# A nanobody against a mixed hydrophobic and charged surface

How does a binder cover greasy side chains while satisfying the charges and backbone groups around them? That is the problem posed by this site on the UPF0235 protein MBHS_01059 from Candidatus Venteria ishoeyi. Every structure and binding outcome here is computed, not measured.

Target: MLLQVQIQPRASRDEIVGEIATEQGPRLKIRITAPPIDGKANAHLRKLLAKIFGIAKTRIHIINGETSRNKRLRICAPKKLPEDIQKE

Starting nanobody: QVQLVESGGGSVQAGGSLRLSCAASGSTFSVLTYGWFRQAPGKEREGVAALSRIEGTTYYADSVKGRFTVSLDNAKNTVYLQMNSLKPEDTALYYCAASNAADLLPLIGNGANYWGQGTQVTVSA

Numbering runs sequentially along each chain, not by an antibody scheme. Swaps are always in the binder, and each mutant is built on and compared with the running best, initially the starting nanobody.

## CDR1 and the target's strand

Problem: Binder Ser30 rests on the target's Ile16, and Asn100 in CDR3 hydrogen-bonds to that residue's backbone. What verdict describes the predicted binding consequence of S30I+N100R?

Solution: Improvement. Ile30 packs on Ile16, while Arg100 keeps the backbone bonds, packs on Ile16 too and adds a bond to the target's Val17 backbone. Binder Phe29 gains the target's Leu28. Fuller burial of Ile16 may help, though neither swap is isolated. This becomes the running best.

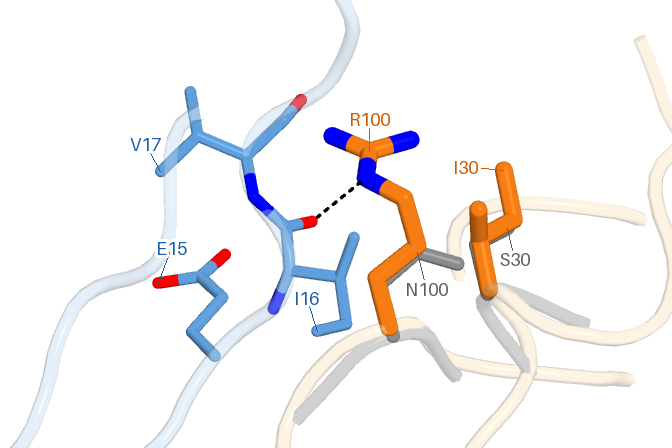
S30I+N100R beside target Glu15, Ile16 and Val17, with old side chains gray, new ones orange and target residues blue. Only one of the repeated predictions is pictured each time, with dashes for its possible hydrogen bonds; some don't hold up in repeat predictions, and the text doesn't count them.

Problem: Binder Ser27 grazes the target's Glu83. Does S27R cost any predicted binding?

Solution: Yes, a great deal. Arg27 only brushes the target's Glu19, Leu28 and Asp84, forming no salt bridge. The pose shifts, and binder Arg53 and Ile54 lose their packing on target Lys80 and Ile52, respectively, which may explain the drop.

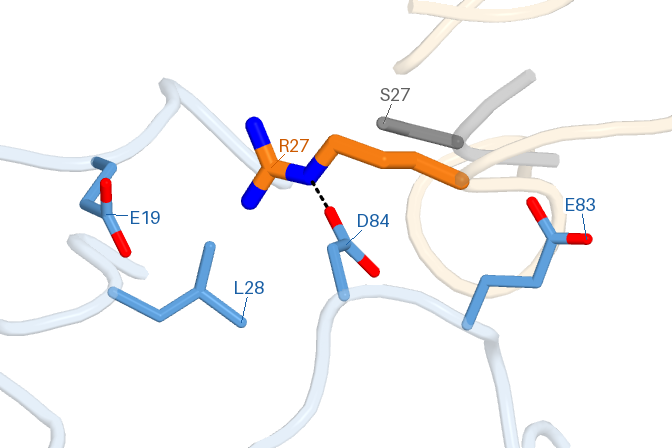
S27R with target Glu19, Leu28, Glu83 and Asp84.

## CDR2 and the target's helix

Problem: Binder Glu55 salt-bridges the target's Lys51, while Ala102 packs on the target's Asp14 and bonds to it backbone to backbone. Is E55L+A102V a predicted upgrade or downgrade?

Solution: A large downgrade, with no reliable binding pose. Leucine cannot form a salt bridge and valine adds bulk near a backbone bond, but either swap could be responsible.

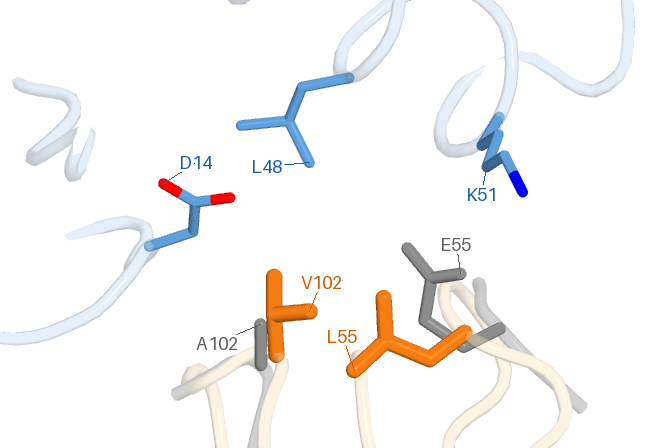
E55L+A102V with target Asp14, Leu48 and Lys51.

Problem: Binder Leu32 touches the target's Ile16 and Ile52, Ile54 touches its Lys51 and Ile52, and Leu105 has no steady partner. Would L32Y+I54Y+L105M hurt binding?

Solution: Yes, it is predicted to hurt badly, leaving the placement uncertain. Two aromatic rings may overcrowd a surface that accommodates smaller aliphatic chains.

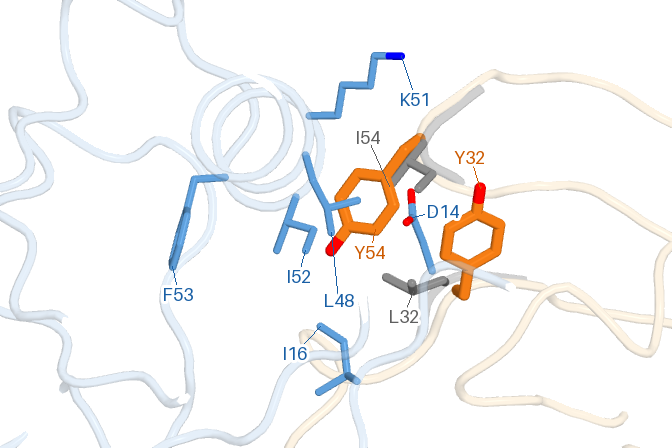
L32Y and I54Y laid onto the earlier pose, near target Asp14, Ile16, Leu48, Lys51, Ile52 and Phe53.

Problem: Binder Gly26 skims the target's Glu83, Ile54 lies on the helix, and Arg100 holds the target's Ile16 and Val17. Is predicted binding preserved, improved or reduced after G26D+I54D+R100I?

Solution: Sharply reduced, and no dependable complex emerges. Plausible causes include an acid near Glu83, a charge replacing hydrophobic packing, and the loss of arginine's reach.

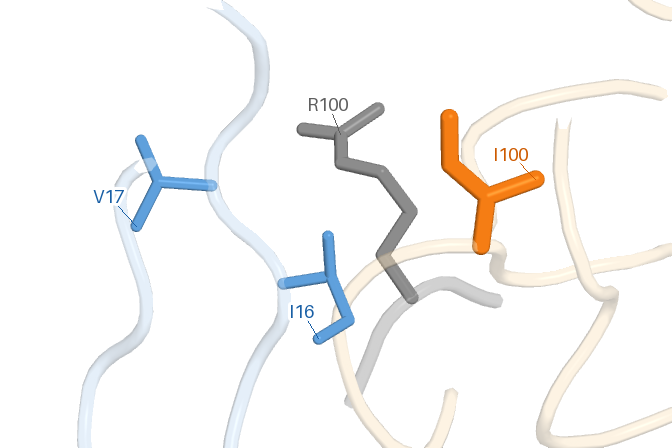
R100I laid onto the earlier pose, beside target Ile16 and Val17.

## CDR3 and the target's loop

Problem: Binder Ala102 sits against the target's Asp14, backbone bonded to backbone. If you are considering ordering A102V alone, should you expect better or worse binding than the running best?

Solution: Much worse. Val102 keeps both contacts, although binder Phe29 loses the target's Leu28. The local contacts do not explain so large a fall; perhaps a branched side chain strains the fit. This swap could by itself account for the E55L+A102V result.

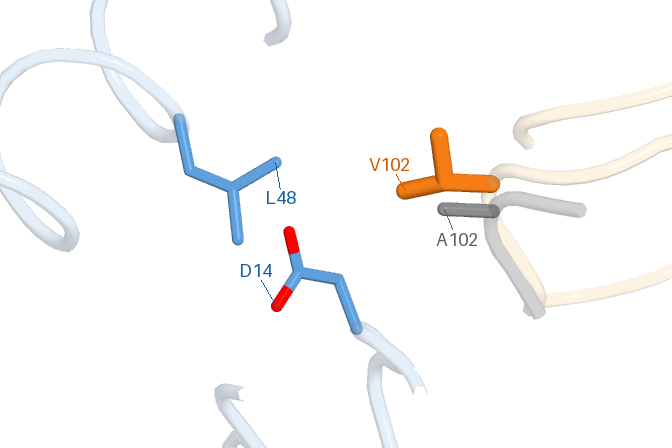
A102V with target Asp14 and Leu48.

Problem: Binder Asn110 makes no lasting target contact. What is the predicted effect of N110G on binding?

Solution: Decline, and a steep one, without a trustworthy pose. There is no direct contact to lose, so asparagine may instead support CDR3's shape.

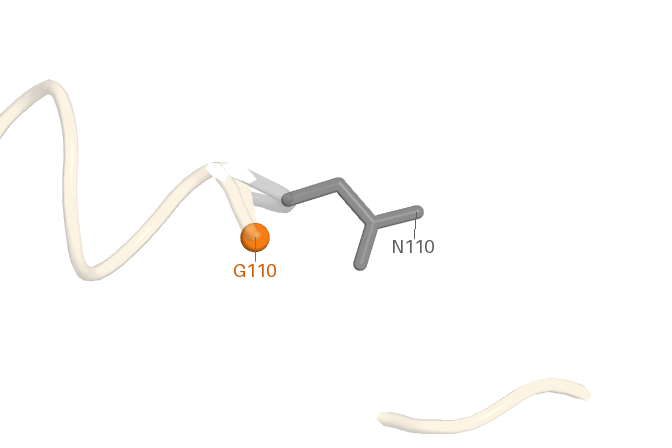
N110G laid onto the earlier pose, with no target residue close enough to draw.

Problem: Binder Arg53 bonds to the target's Ile52 backbone and packs on its like-charged Lys80. Ala101 lightly touches target Arg13, Asp14 and Glu15, and Leu105 has no regular contact. Does R53K+A101L+L105M cost us binding?

Solution: Yes, the predicted loss is large, and the binder finds no clear placement. Lysine may not reproduce arginine's hydrogen bond, or leucine may crowd the polar loop.

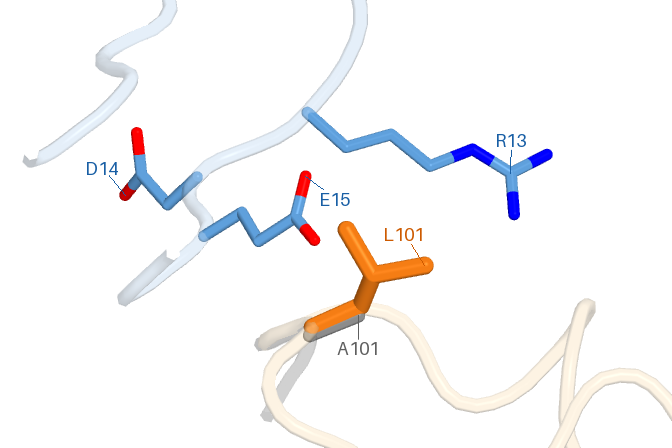
A101L beside target Arg13, Asp14 and Glu15.

Problem: Binder Glu55 pairs with the target's Lys51, Arg100 with its Ile16 and Val17, and Ala102 with its Asp14. Is E55Q+R100H+A102V an upgrade or a downgrade for modelled binding?

Solution: A severe downgrade, with the pose unresolved. Since A102V is damaging alone, this says little about glutamine or histidine.

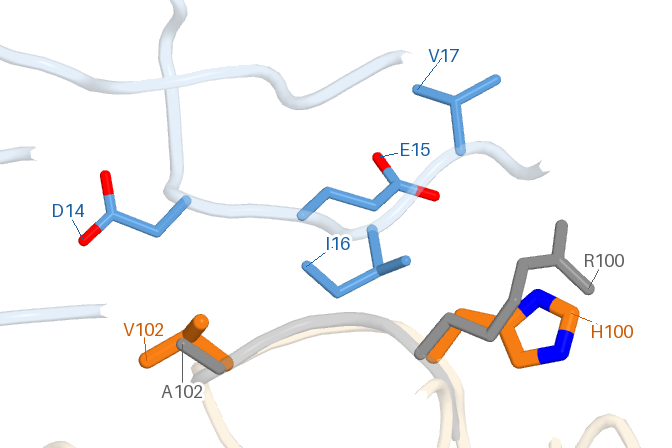
R100H and A102V with target Asp14, Glu15, Ile16 and Val17.

## The hydrophobic patch and its rim

Problem: Binder Phe29 packs on the target's Leu28 and Pro82, and Arg100 bonds to the target's strand. Would F29L+R100M hurt how the binder sticks?

Solution: Yes, it is expected to hurt greatly, and no convincing pose appears. Leucine may underfill the ring's space, while methionine lacks arginine's side-chain hydrogen-bond donors.

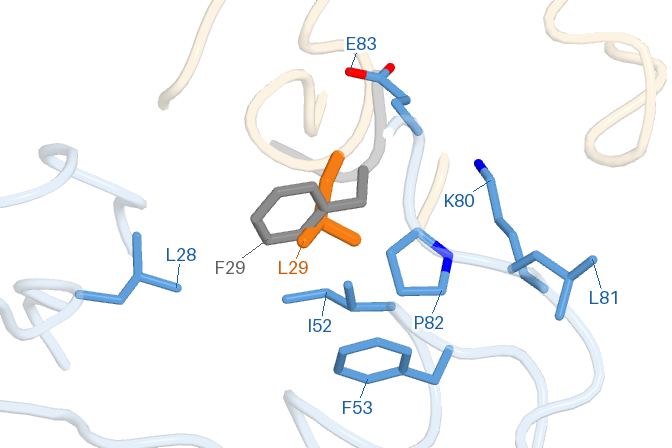
F29L among target Leu28, Ile52, Phe53, Lys80, Leu81, Pro82 and Glu83.

Problem: Binder Ala102 meets the target's Asp14 through both packing and a backbone bond. Does A102P preserve, improve or reduce predicted binding?

Solution: It reduces it greatly, leaving the docking uncertain. Proline has no backbone NH to donate and restricts the loop. Like valine, it is also bulkier than alanine.

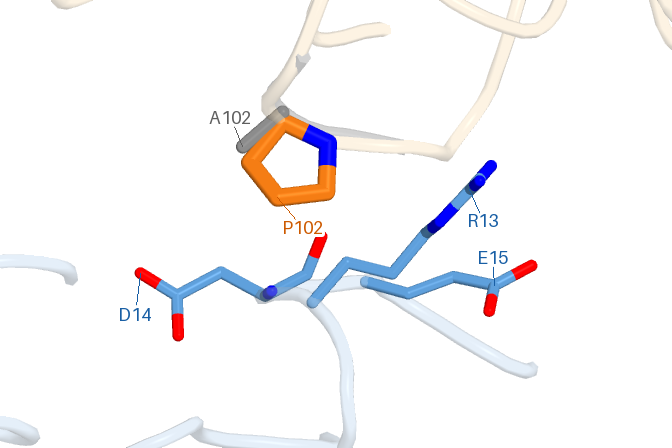
A102P laid onto the earlier pose, near target Arg13, Asp14 and Glu15.

Problem: Binder Ser27 just reaches the target's Glu83, and Ala101 skirts its Arg13, Asp14 and Glu15. Before ordering S27L+A101K, would you expect better or worse binding?

Solution: Far worse, with no credible pose. Leucine may suit the acidic rim poorly, or lysine may be too long and too close to the target's positive Arg13.

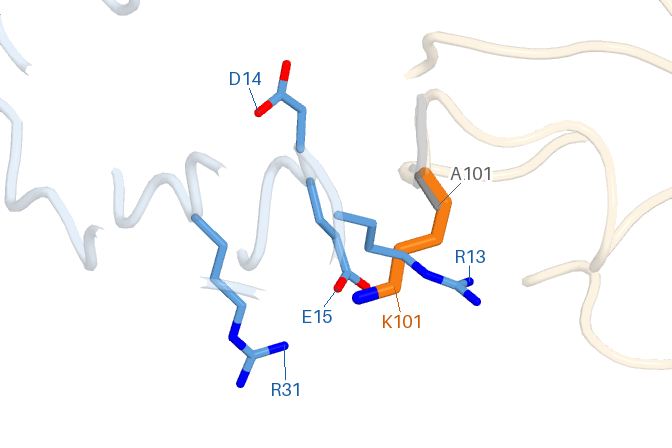
A101K laid onto the earlier pose, with target Arg13, Asp14, Glu15 and Arg31.

Problem: Binder Gly26 borders the target's Glu83, Phe29 contacts its Leu28 and Pro82, and Ala102 holds its Asp14. Which word sums up predicted binding after G26L+F29M+A102E?

Solution: Decline, a large one, and the complex is poorly defined. Glutamate brings bulk and like charge toward Asp14, and methionine gives up the aromatic ring, but their effects cannot be separated.

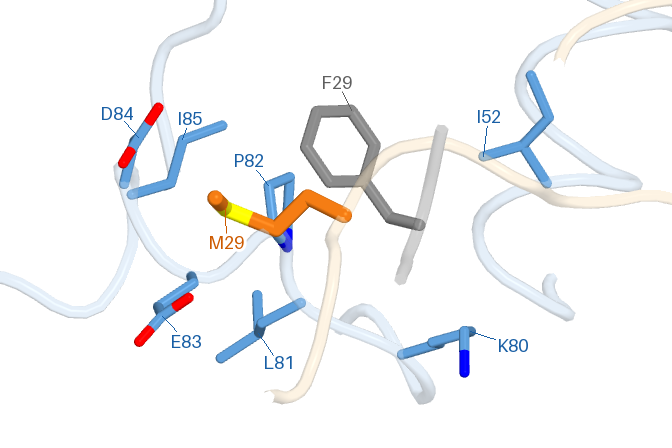
F29M laid onto the earlier pose, among target Ile52, Lys80, Leu81, Pro82, Glu83, Asp84 and Ile85.

## The edges of the interface

Problem: Binder Leu105 has no steady hold on the target. Does L105G cost anything in predicted binding?

Solution: No, it gains, and becomes the running best. Gly105 has no steady contact either, and binder Glu55 even loses its packing and salt bridge with the target's Lys51. Contacts do not explain the gain; glycine may let CDR3 adopt a more comfortable turn.

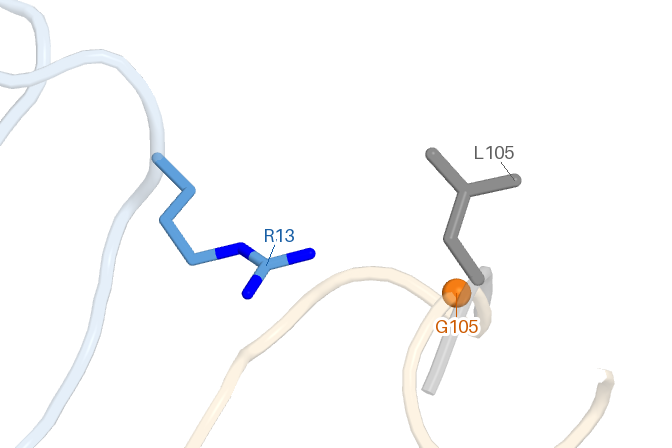
L105G near target Arg13.

Problem: Binder Ser27 and Leu107 now lack steady contacts, and Thr28 brushes the target's Lys80. Is S27R+T28V+L107I a predicted upgrade or downgrade?

Solution: An upgrade, and the new running best. Arg27 salt-bridges the target's Glu19 and packs on its Asp84, while binder Asp103 gains packing on the target's Arg13. Val28 and Ile107 make no steady contacts. Since S27R alone fared badly earlier, the accompanying swaps or Gly105 may be what lets arginine reach its partner.

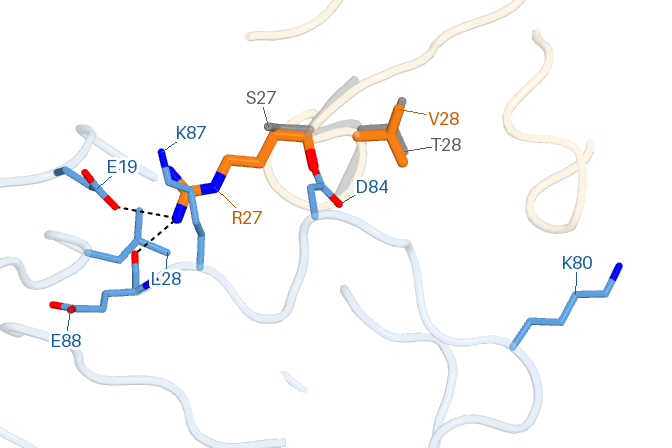
S27R and T28V with target Glu19, Leu28, Lys80, Asp84, Lys87 and Glu88.

Problem: Binder Arg27 engages the target's Glu19 and Asp84, Ala102 holds its Asp14, and Leu104 has no consistent partner. Would R27S+A102V+L104I hurt binding?

Solution: Yes, it is predicted to hurt. Val102 retains Asp14, but Ser27 and Ile104 have no steady contacts. Binder Ile54 loses its packing on target Leu48 and its backbone bond to Lys51, and Asp103 stops packing on target Arg13. The missing salt bridge may contribute, but Val102 is also suspect.

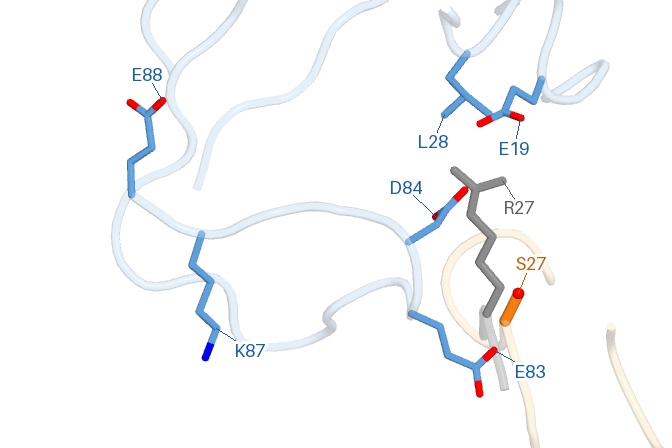
R27S with target Glu19, Leu28, Glu83, Asp84, Lys87 and Glu88.

## The whole interface

The best design carries S27R+T28V+S30I+N100R+L105G+L107I. It is predicted to bind far better than the start, with a confidently modelled interface.

Final nanobody: QVQLVESGGGSVQAGGSLRLSCAASGRVFIVLTYGWFRQAPGKEREGVAALSRIEGTTYYADSVKGRFTVSLDNAKNTVYLQMNSLKPEDTALYYCAASRAADLGPIIGNGANYWGQGTQVTVSA

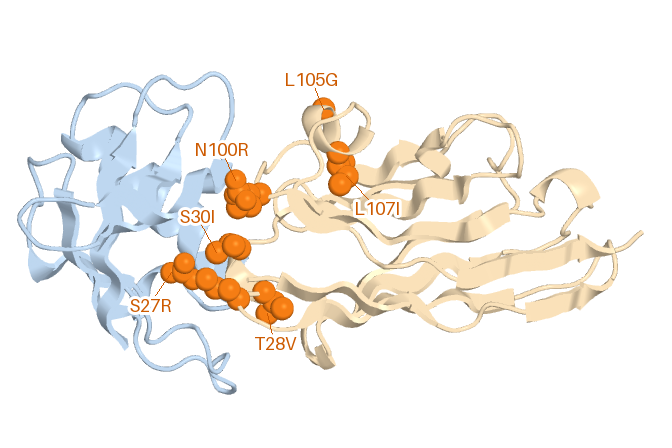
The final complex, with the target pale blue, the binder pale orange and side chains that differ from the start as orange spheres.

The predictions favor a hydrophobic center. Binder Phe29 sets its ring against the target's Leu28, Ile52, Phe53 and Ile85, while aliphatic Ile30 and Leu32 cover the target's Ile16. On the target's helix, binder Ile54 packs against Leu48 and Lys51, and Arg53 bonds to the Ile52 backbone.

Alongside that center, they favor backbone pairing, with binder Arg100 on the target's Ile16 and Val17, and small Ala102 on its Asp14. Opposite charges complete the rim: binder Asp103 with target Arg13 and, where the surrounding loops allow, binder Arg27 with target Glu19.

Away from direct contact, the models prefer glycine at binder position 105 but disfavor it at 110. They also argue against valine or proline at 102. Replacing Phe29, Ile54 or Arg100, or enlarging Leu32 or Ala101, looks risky too, though that evidence comes only from combined swaps.